# Shaping a minibinder against cyanophage Pam3 gp18

The starting design is an 83-residue minibinder with an extended N-terminal loop and four helices. Its target is a protein containing the gp18 baseplate plug domain of cyanophage Pam3. All structures and effects described here are computed predictions, not measurements.

Target sequence: MNLQEIPLTPNNQHFSITLAGQLLNMRIIWRDAAGWVMDLMNSADEVLISGAPLVPGVDLLAQYKHLGIKGALVVAVENTAEQYPSKTNLGLASHLYFIPESP

Starting binder: REEVEFYELSEELVEKYREEIENKYKTKEEIEEYIKEVAKNASEEEQIILQILYALWLQKNDPEAYEEYARERRREWEEGANN

Modelled complex:
Amino acid sequence: MNLQEIPLTPNNQHFSITLAGQLLNMRIIWRDAAGWVMDLMNSADEVLISGAPLVPGVDLLAQYKHLGIKGALVVAVENTAEQYPSKTNLGLASHLYFIPESP
Amino acid sequence: REEVEFYELSEELVEKYREEIENKYKTKEEIEEYIKEVAKNASEEEQIILQILYALWLQKNDPEAYEEYARERRREWEEGANN
């Protein structure tokens, strides 16, 4: 089992990433009422997941297993005063991990 | 657009804790107690590993408990975001 950190910064960002052999595009944006949210797109920028909030401790792909991305996406927060991905702590005290599904 | 490279957590630590959780305990309460005890002296990397492994164990082995756990995490996150 391999826990892979997707390095983020505390900024709106849009990048390519390979998850379990699939080349995808990920967008992370801050929304005032919702906090950090994730969009996930295929390599042609067709939307697969829209507006998934970065809730710590849960698999962000749990409702999307039909997409065939073999693994889990989990946000983890360091033991600090803020126990969530705040506007300023993303990629610093809060981290995004991909956990490939074991064969 | 820029492609991102992963950073990997220690495979040895992940396997150590995965083996303990999967082989020594049968209930979420036992695993919670184990994690609470280990976390007292755990590095930040180890604490992150334990957090992830707990969520994955629940999802696989006790889906009803996972849904309650996920709901509670979401509630806590909403409370933090309103500060």

The binder's loop runs along the target's N-terminal region, making backbone hydrogen bonds to target L3, E5 and S16. Helix 1 covers target M1, helix 3 lies across target A76, Y97 and I99, and helix 4 follows the target from P53 to D59.

Replacements always refer to the binder. Each mutant is made from, and compared with, the best design so far, called the incumbent.

## R73N

A colleague thinks R73N binds more poorly than the starting design; do the predictions agree? No, it is predicted to bind more strongly.

In helix 4, R73 rests against target V58, whereas N73 hydrogen-bonds to the backbone of target P56. A short amide seems to suit this exposed backbone, even though binder Y69 loses its bond to target G57. This mutant becomes the incumbent.

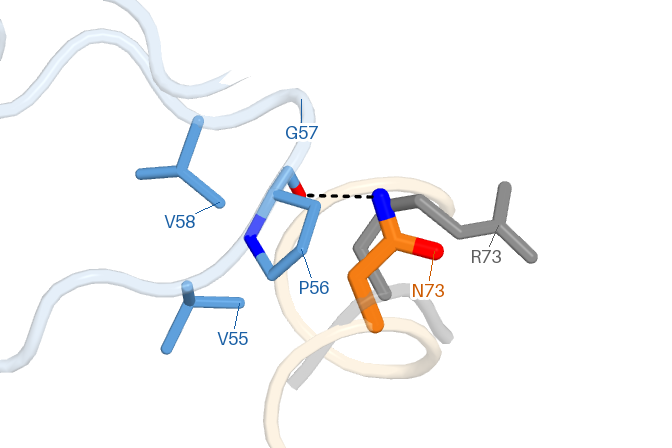
R73N beside target V55, P56, G57 and V58, with the old side chain gray, the new one orange and target residues blue. Throughout, dashed lines are the polar contacts of just the one model drawn; only those that persist from model to model count as bonds in the text.

## Y7F+E11G+Q59K

Does Y7F+E11G+Q59K leave predicted binding intact? No, it impairs it.

The loop's F7 keeps the backbone bond to target E5, while G11 loses a faint contact with target N2. In helix 3, K59 trades a hydrogen bond to target D59 for a salt bridge, but sits near target K65. Charge repulsion, or a flexible glycine in helix 1, may be responsible.

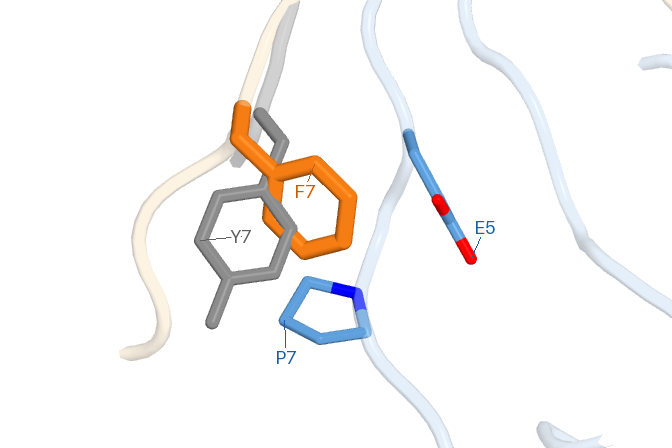
Y7F beside target E5 and P7.

## E44A+I48V+W77R

Is E44A+I48V+W77R predicted to be better, worse or the same as the incumbent? Better.

In helix 3, A44 removes a negative charge beside target E78, and V48 keeps isoleucine's contacts. In helix 4, W77 lies against target A34, G35, V55 and Y84. R77 retains the V55 and Y84 contacts and hydrogen-bonds to the backbone of target A34, W36 and L54. Less repulsion and new bonds could both contribute. All three replacements carry forward.

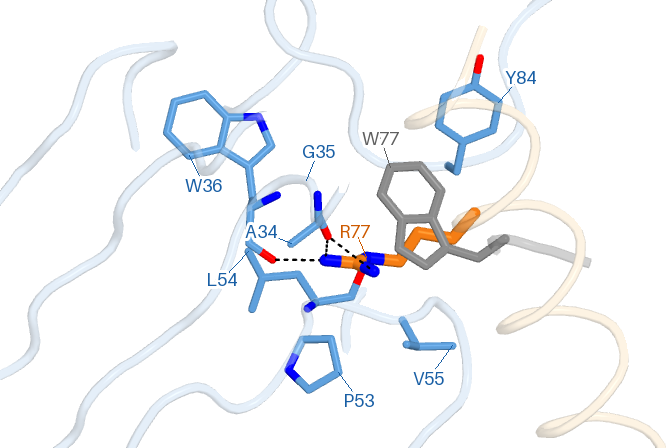
W77R among target A34, W36, L54, V55 and Y84.

## E5Q+F6Q+V14A

Does E5Q+F6Q+V14A raise predicted binding? It doesn't; it lowers it sharply.

The pose shifts. In the loop, Q5 gains a backbone bond to target E5, and Q6 still touches target Q4. In helix 1, A14 keeps target M1 but loses L3. Removing hydrophobic bulk at positions 6 and 14 may unseat this end of the binder.

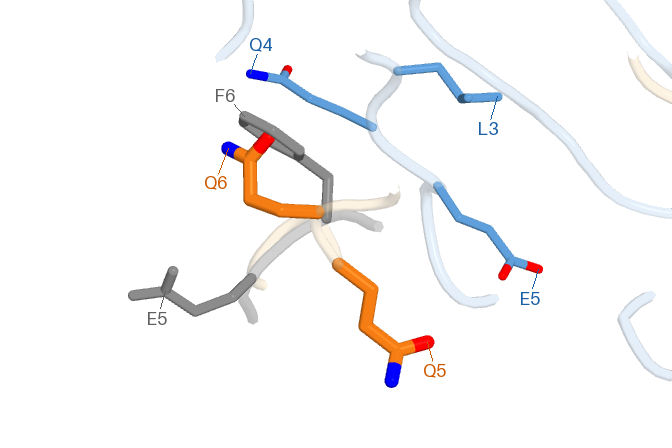
F6Q and E5Q near target L3, Q4 and E5, with the old binder laid onto the new pose.

## E8L+N73I+R77M

What is the computed verdict on E8L+N73I+R77M? Strongly detrimental.

The loop's L8 loses glutamate's hydrogen bond to target N2. I73 and M77 still lie against the target around V55, but their side chains cannot donate the bonds that N73 and R77 make to its backbone. Nonpolar contact appears to be a poor substitute.

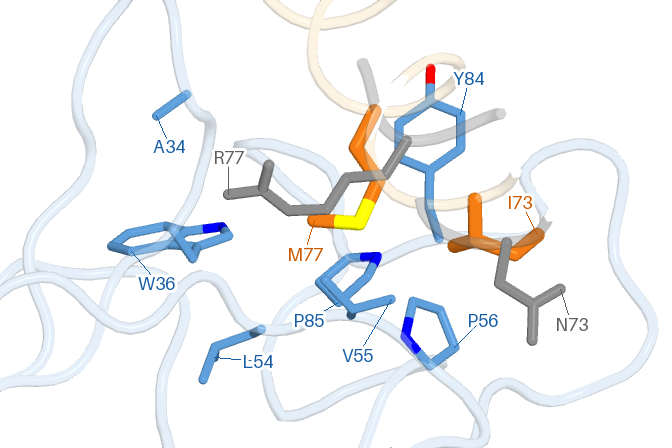
R77M and N73I near target A34, W36, L54, V55, P56 and Y84.

## R1F+E5F+E8M

Is R1F+E5F+E8M expected to increase affinity? No, a decrease is expected.

All three positions lie in the loop. F1 still touches target H14 and F15, but gives up the hydrogen bond to H14 and the salt bridge to D45. F5 only grazes the target, and M8 cannot keep the bond to target N2. The lost polar interactions may explain the decline.

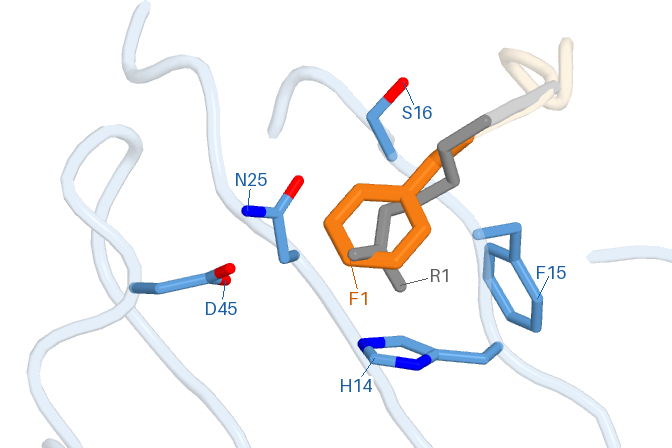
R1F beside target H14, F15, N25 and D45.

## V4R

Would a colleague be right to expect V4R to bind more poorly than the incumbent? No, predicted binding is comparable.

The loop's V4 nestles against target P7 and F15. R4 keeps the F15 contact and the backbone bond to target S16, and hydrogen-bonds to target Q13 and the P7 backbone. These bonds may offset the lost packing. The incumbent keeps valine.

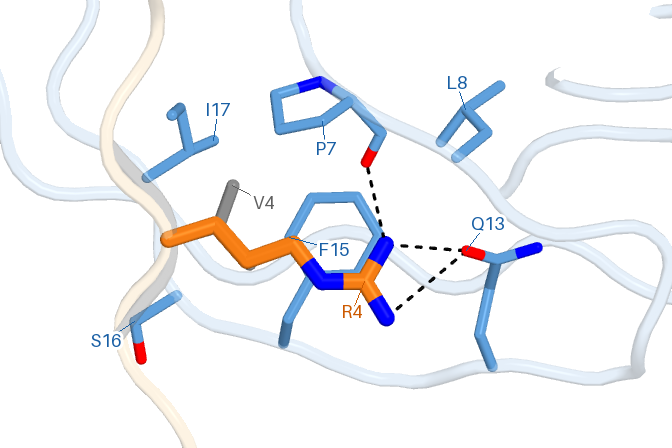
V4R beside target P7, Q13, F15 and S16.

## R1M+F6H+L9R

Does modelled binding survive R1M+F6H+L9R? No, it is severely impaired.

The mutant cannot be placed reliably, so its contacts are unknown. In the incumbent's loop, R1 pairs with target D45, F6 touches target Q4, and L9 sits against target L3 and Y97. Putting a charge into that last, hydrophobic site is one plausible cause.

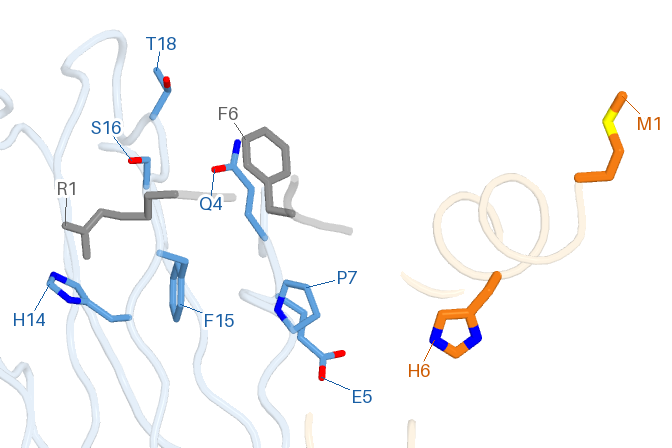
R1M and F6H near target Q4, P7, H14 and F15, with the mutant laid onto the incumbent's pose.

## R1N+V4N+L9P

Does R1N+V4N+L9P come out better, worse or the same in predicted binding? Worse.

N1 has no lasting hold on the target, and N4 loses target P7, F15 and the backbone bond to S16. P9 still touches target L3 and Y97 but, lacking an amide hydrogen, no longer bonds to the L3 backbone. The loop seems loosened at both ends.

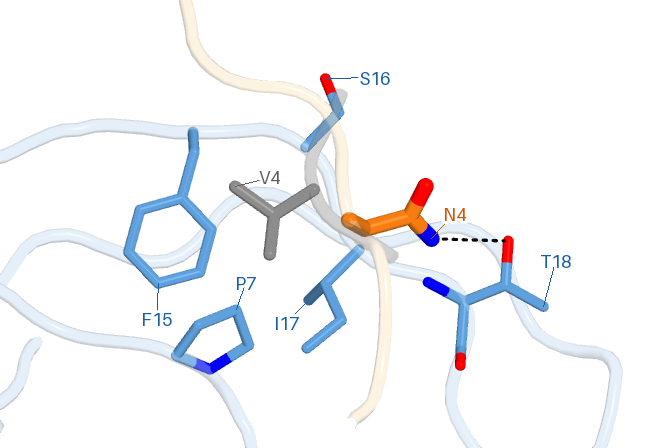
V4N near target P7, F15 and S16.

## I52P+R74K+R77A

Does I52P+R74K+R77A strengthen predicted binding? It doesn't; it weakens it greatly.

I52 covers target L3, A76, Y97 and I99, whereas P52 reaches only V74 and may distort helix 3. In helix 4, K74 keeps the contact with target V55, but A77 loses arginine's hydrogen bonds. Positions 52 and 77 are both suspects.

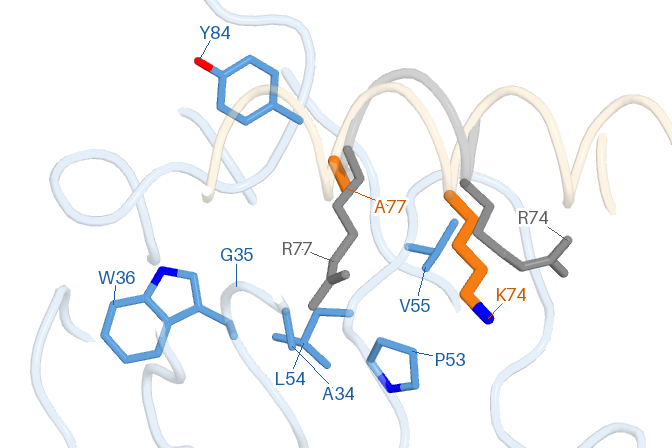
R77A and R74K near target A34, W36, L54, V55 and Y84.

## V4A

How do the predictions judge V4A? Detrimental.

A4 keeps the backbone bond to target S16 and touches target F15 and I17, but no longer reaches P7. Valine and arginine both engage P7, so this position probably needs more reach than alanine offers.

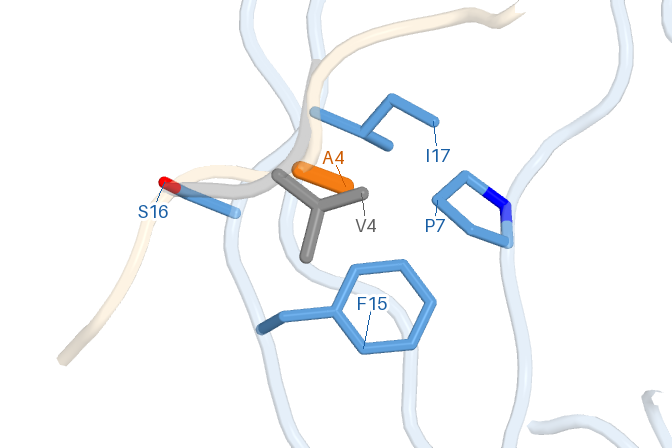
V4A beside target P7, F15, S16 and I17.

## Q51S

Should we expect higher affinity from Q51S? No, a large decrease is expected.

In helix 3, Q51 lies against target A76 and hydrogen-bonds to the backbone of target V77. S51 loses that bond and only brushes A76. Serine is polar too, but apparently too short to span the gap.

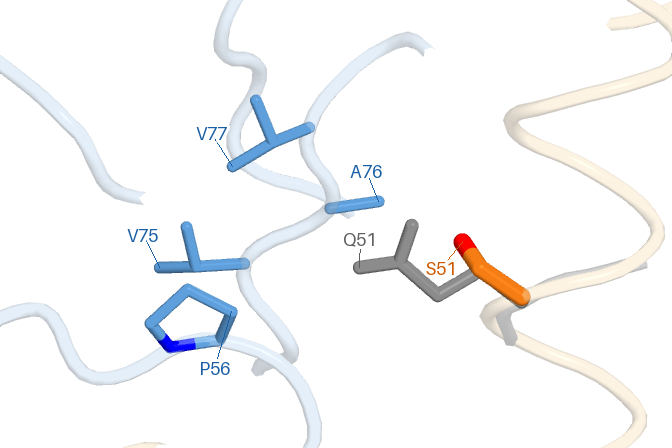
Q51S beside target A76 and V77.

## E3P+V4N+R18L

A colleague expects E3P+V4N+R18L to bind more poorly than the incumbent; is that the prediction? Yes, and by a wide margin.

P3 leaves target S16 for P7, F15 and I17, while N4 loses contact, including its backbone bond. In helix 1, L18 touches target M1 as arginine does. Binder R1 also loses its partners, suggesting that the loop slips out of register.

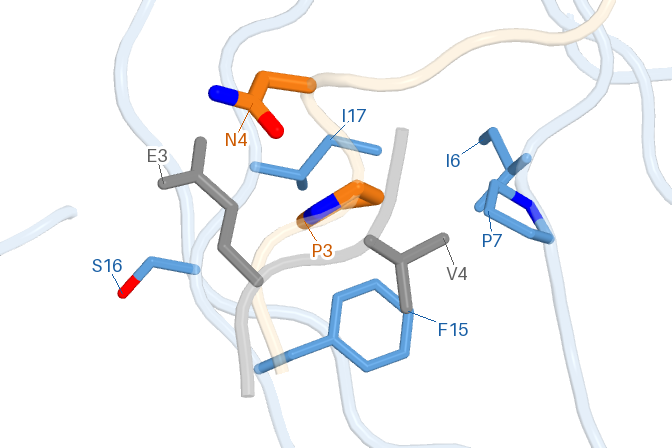
E3P and V4N near target P7, F15, S16 and I17, with the old binder laid onto the new pose.

## Y7L+Q51W+I52M

Does Y7L+Q51W+I52M preserve predicted binding? No, it falls steeply.

No dependable binding mode emerges. The replacements alter the loop beside target E5, remove the amide that bonds to target V77, and reshape the side chain over target Y97. Tryptophan may crowd helix 3 away, but no contacts confirm this.

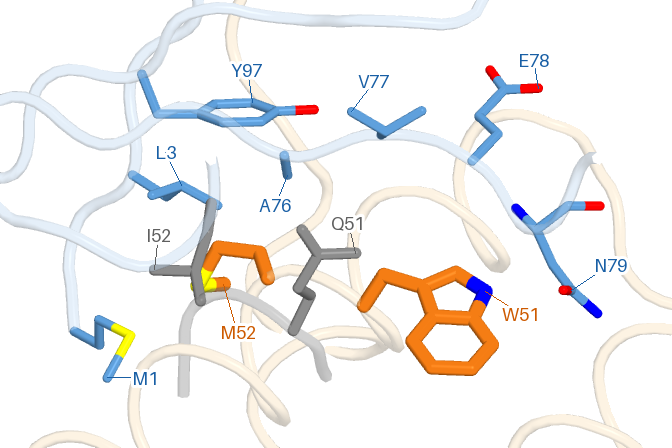
I52M and Q51W near target L3, A76, V77 and Y97.

## E2M

Is E2M modelled as better, worse or the same as the incumbent? About the same.

Both residues bond to target S16 through the loop's backbone alone, which probably explains why the side chain matters little. The incumbent stays.

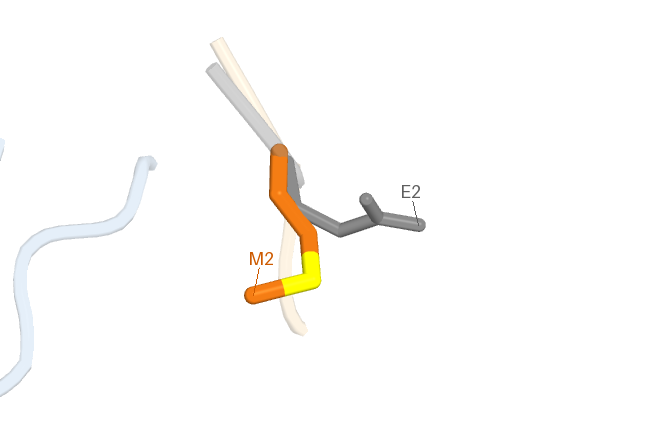
E2M, with no target residue close enough to be drawn.

## F6H+L9P+Q47R

Does F6H+L9P+Q47R improve computed binding? It doesn't; it lowers it substantially.

H6 gains a hydrogen bond to target Q4, but P9 again forfeits the backbone bond to target L3. In helix 3, Q47 bonds to the backbone of target N79, whereas R47 only skims target E78. These losses seem to outweigh the gain.

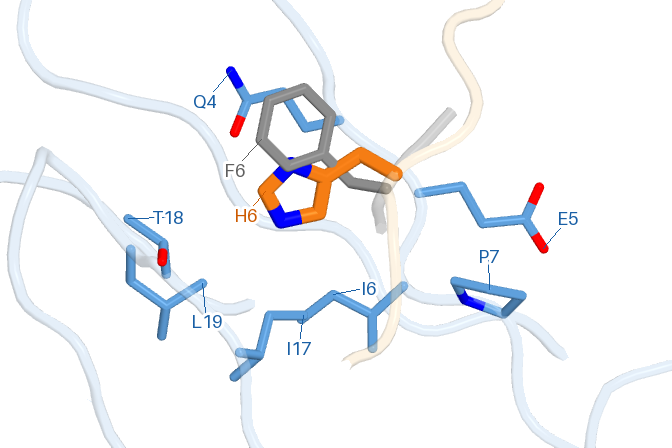
F6H beside target Q4, I6 and I17.

## E2Q+A39Y+A81I

What is the predicted verdict on E2Q+A39Y+A81I? Beneficial.

Q2 keeps the backbone bond to target S16. In helix 2, A39 makes no stable contact, but Y39 reaches target N79. In helix 4, A81 grazes target A33 and G35, while I81 settles against target W30 and Y84. The larger side chains probably extend the interface, though their shares cannot be separated. Binder R1 loses its salt bridge, yet this mutant becomes the incumbent.

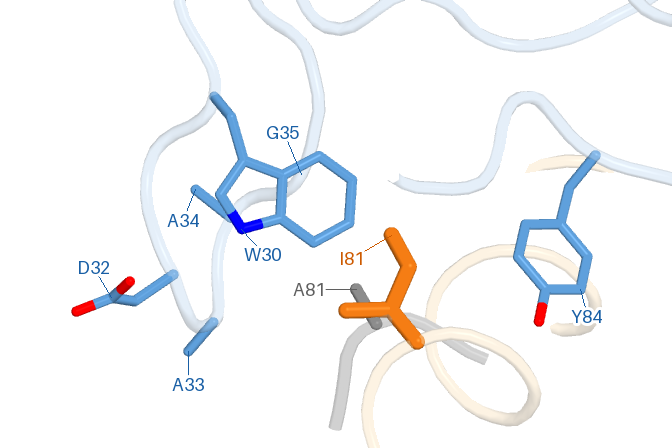
A81I among target W30, A33, G35 and Y84.

## E22L+I52D+Q59F

Is E22L+I52D+Q59F expected to raise affinity? No, a large drop is expected.

The mutant's placement is too uncertain to assign contacts. Helix 1's E22 only brushes target M1 in the incumbent. F59 cannot supply glutamine's bond to target D59, and D52 would put a charge against the hydrophobic patch around target L3 and I99, a likely heavy cost.

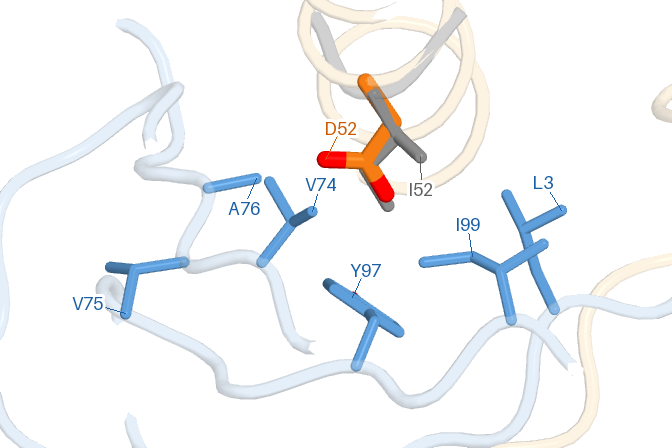
I52D near target L3, A76, Y97 and I99, with the mutant laid onto the incumbent's pose.

## The final design

The best design is E2Q+A39Y+E44A+I48V+R73N+W77R+A81I. It is predicted to bind far better than the starting design, with a confidently modelled interface.

Final binder: RQEVEFYELSEELVEKYREEIENKYKTKEEIEEYIKEVYKNASAEEQVILQILYALWLQKNDPEAYEEYARENRREREEGINN

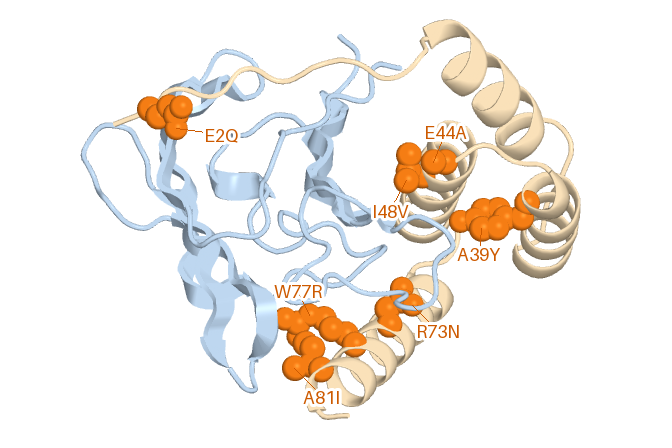
The final complex, with the target pale blue, the binder pale orange and side chains that differ from the start as orange spheres.

## What this target wants

The predictions favor a loop that pairs its backbone with target L3, E5 and S16. Binder position 2 tolerates varied side chains, while position 4 prefers one that reaches target P7, such as valine or arginine. Hydrophobic residues at binder positions 9, 14, 48, 52 and 56 cover the patch formed by target M1, L3, A76, Y97 and I99.

Around that patch, the predictions favor side chains that hydrogen-bond to the target's backbone: binder Q51 to V77, N73 to P56, and R77 to A34, W36 and L54. Single replacements support Q51 and N73. Evidence from combined replacements also supports R77, Q47, an uncharged residue at 44, and larger side chains at 39 and 81.

The predictions argue against shortening positions 4 or 51. Less directly, they discourage proline at 3, 9 or 52, charge in the hydrophobic patch, and nonpolar substitutes for N73 and R77.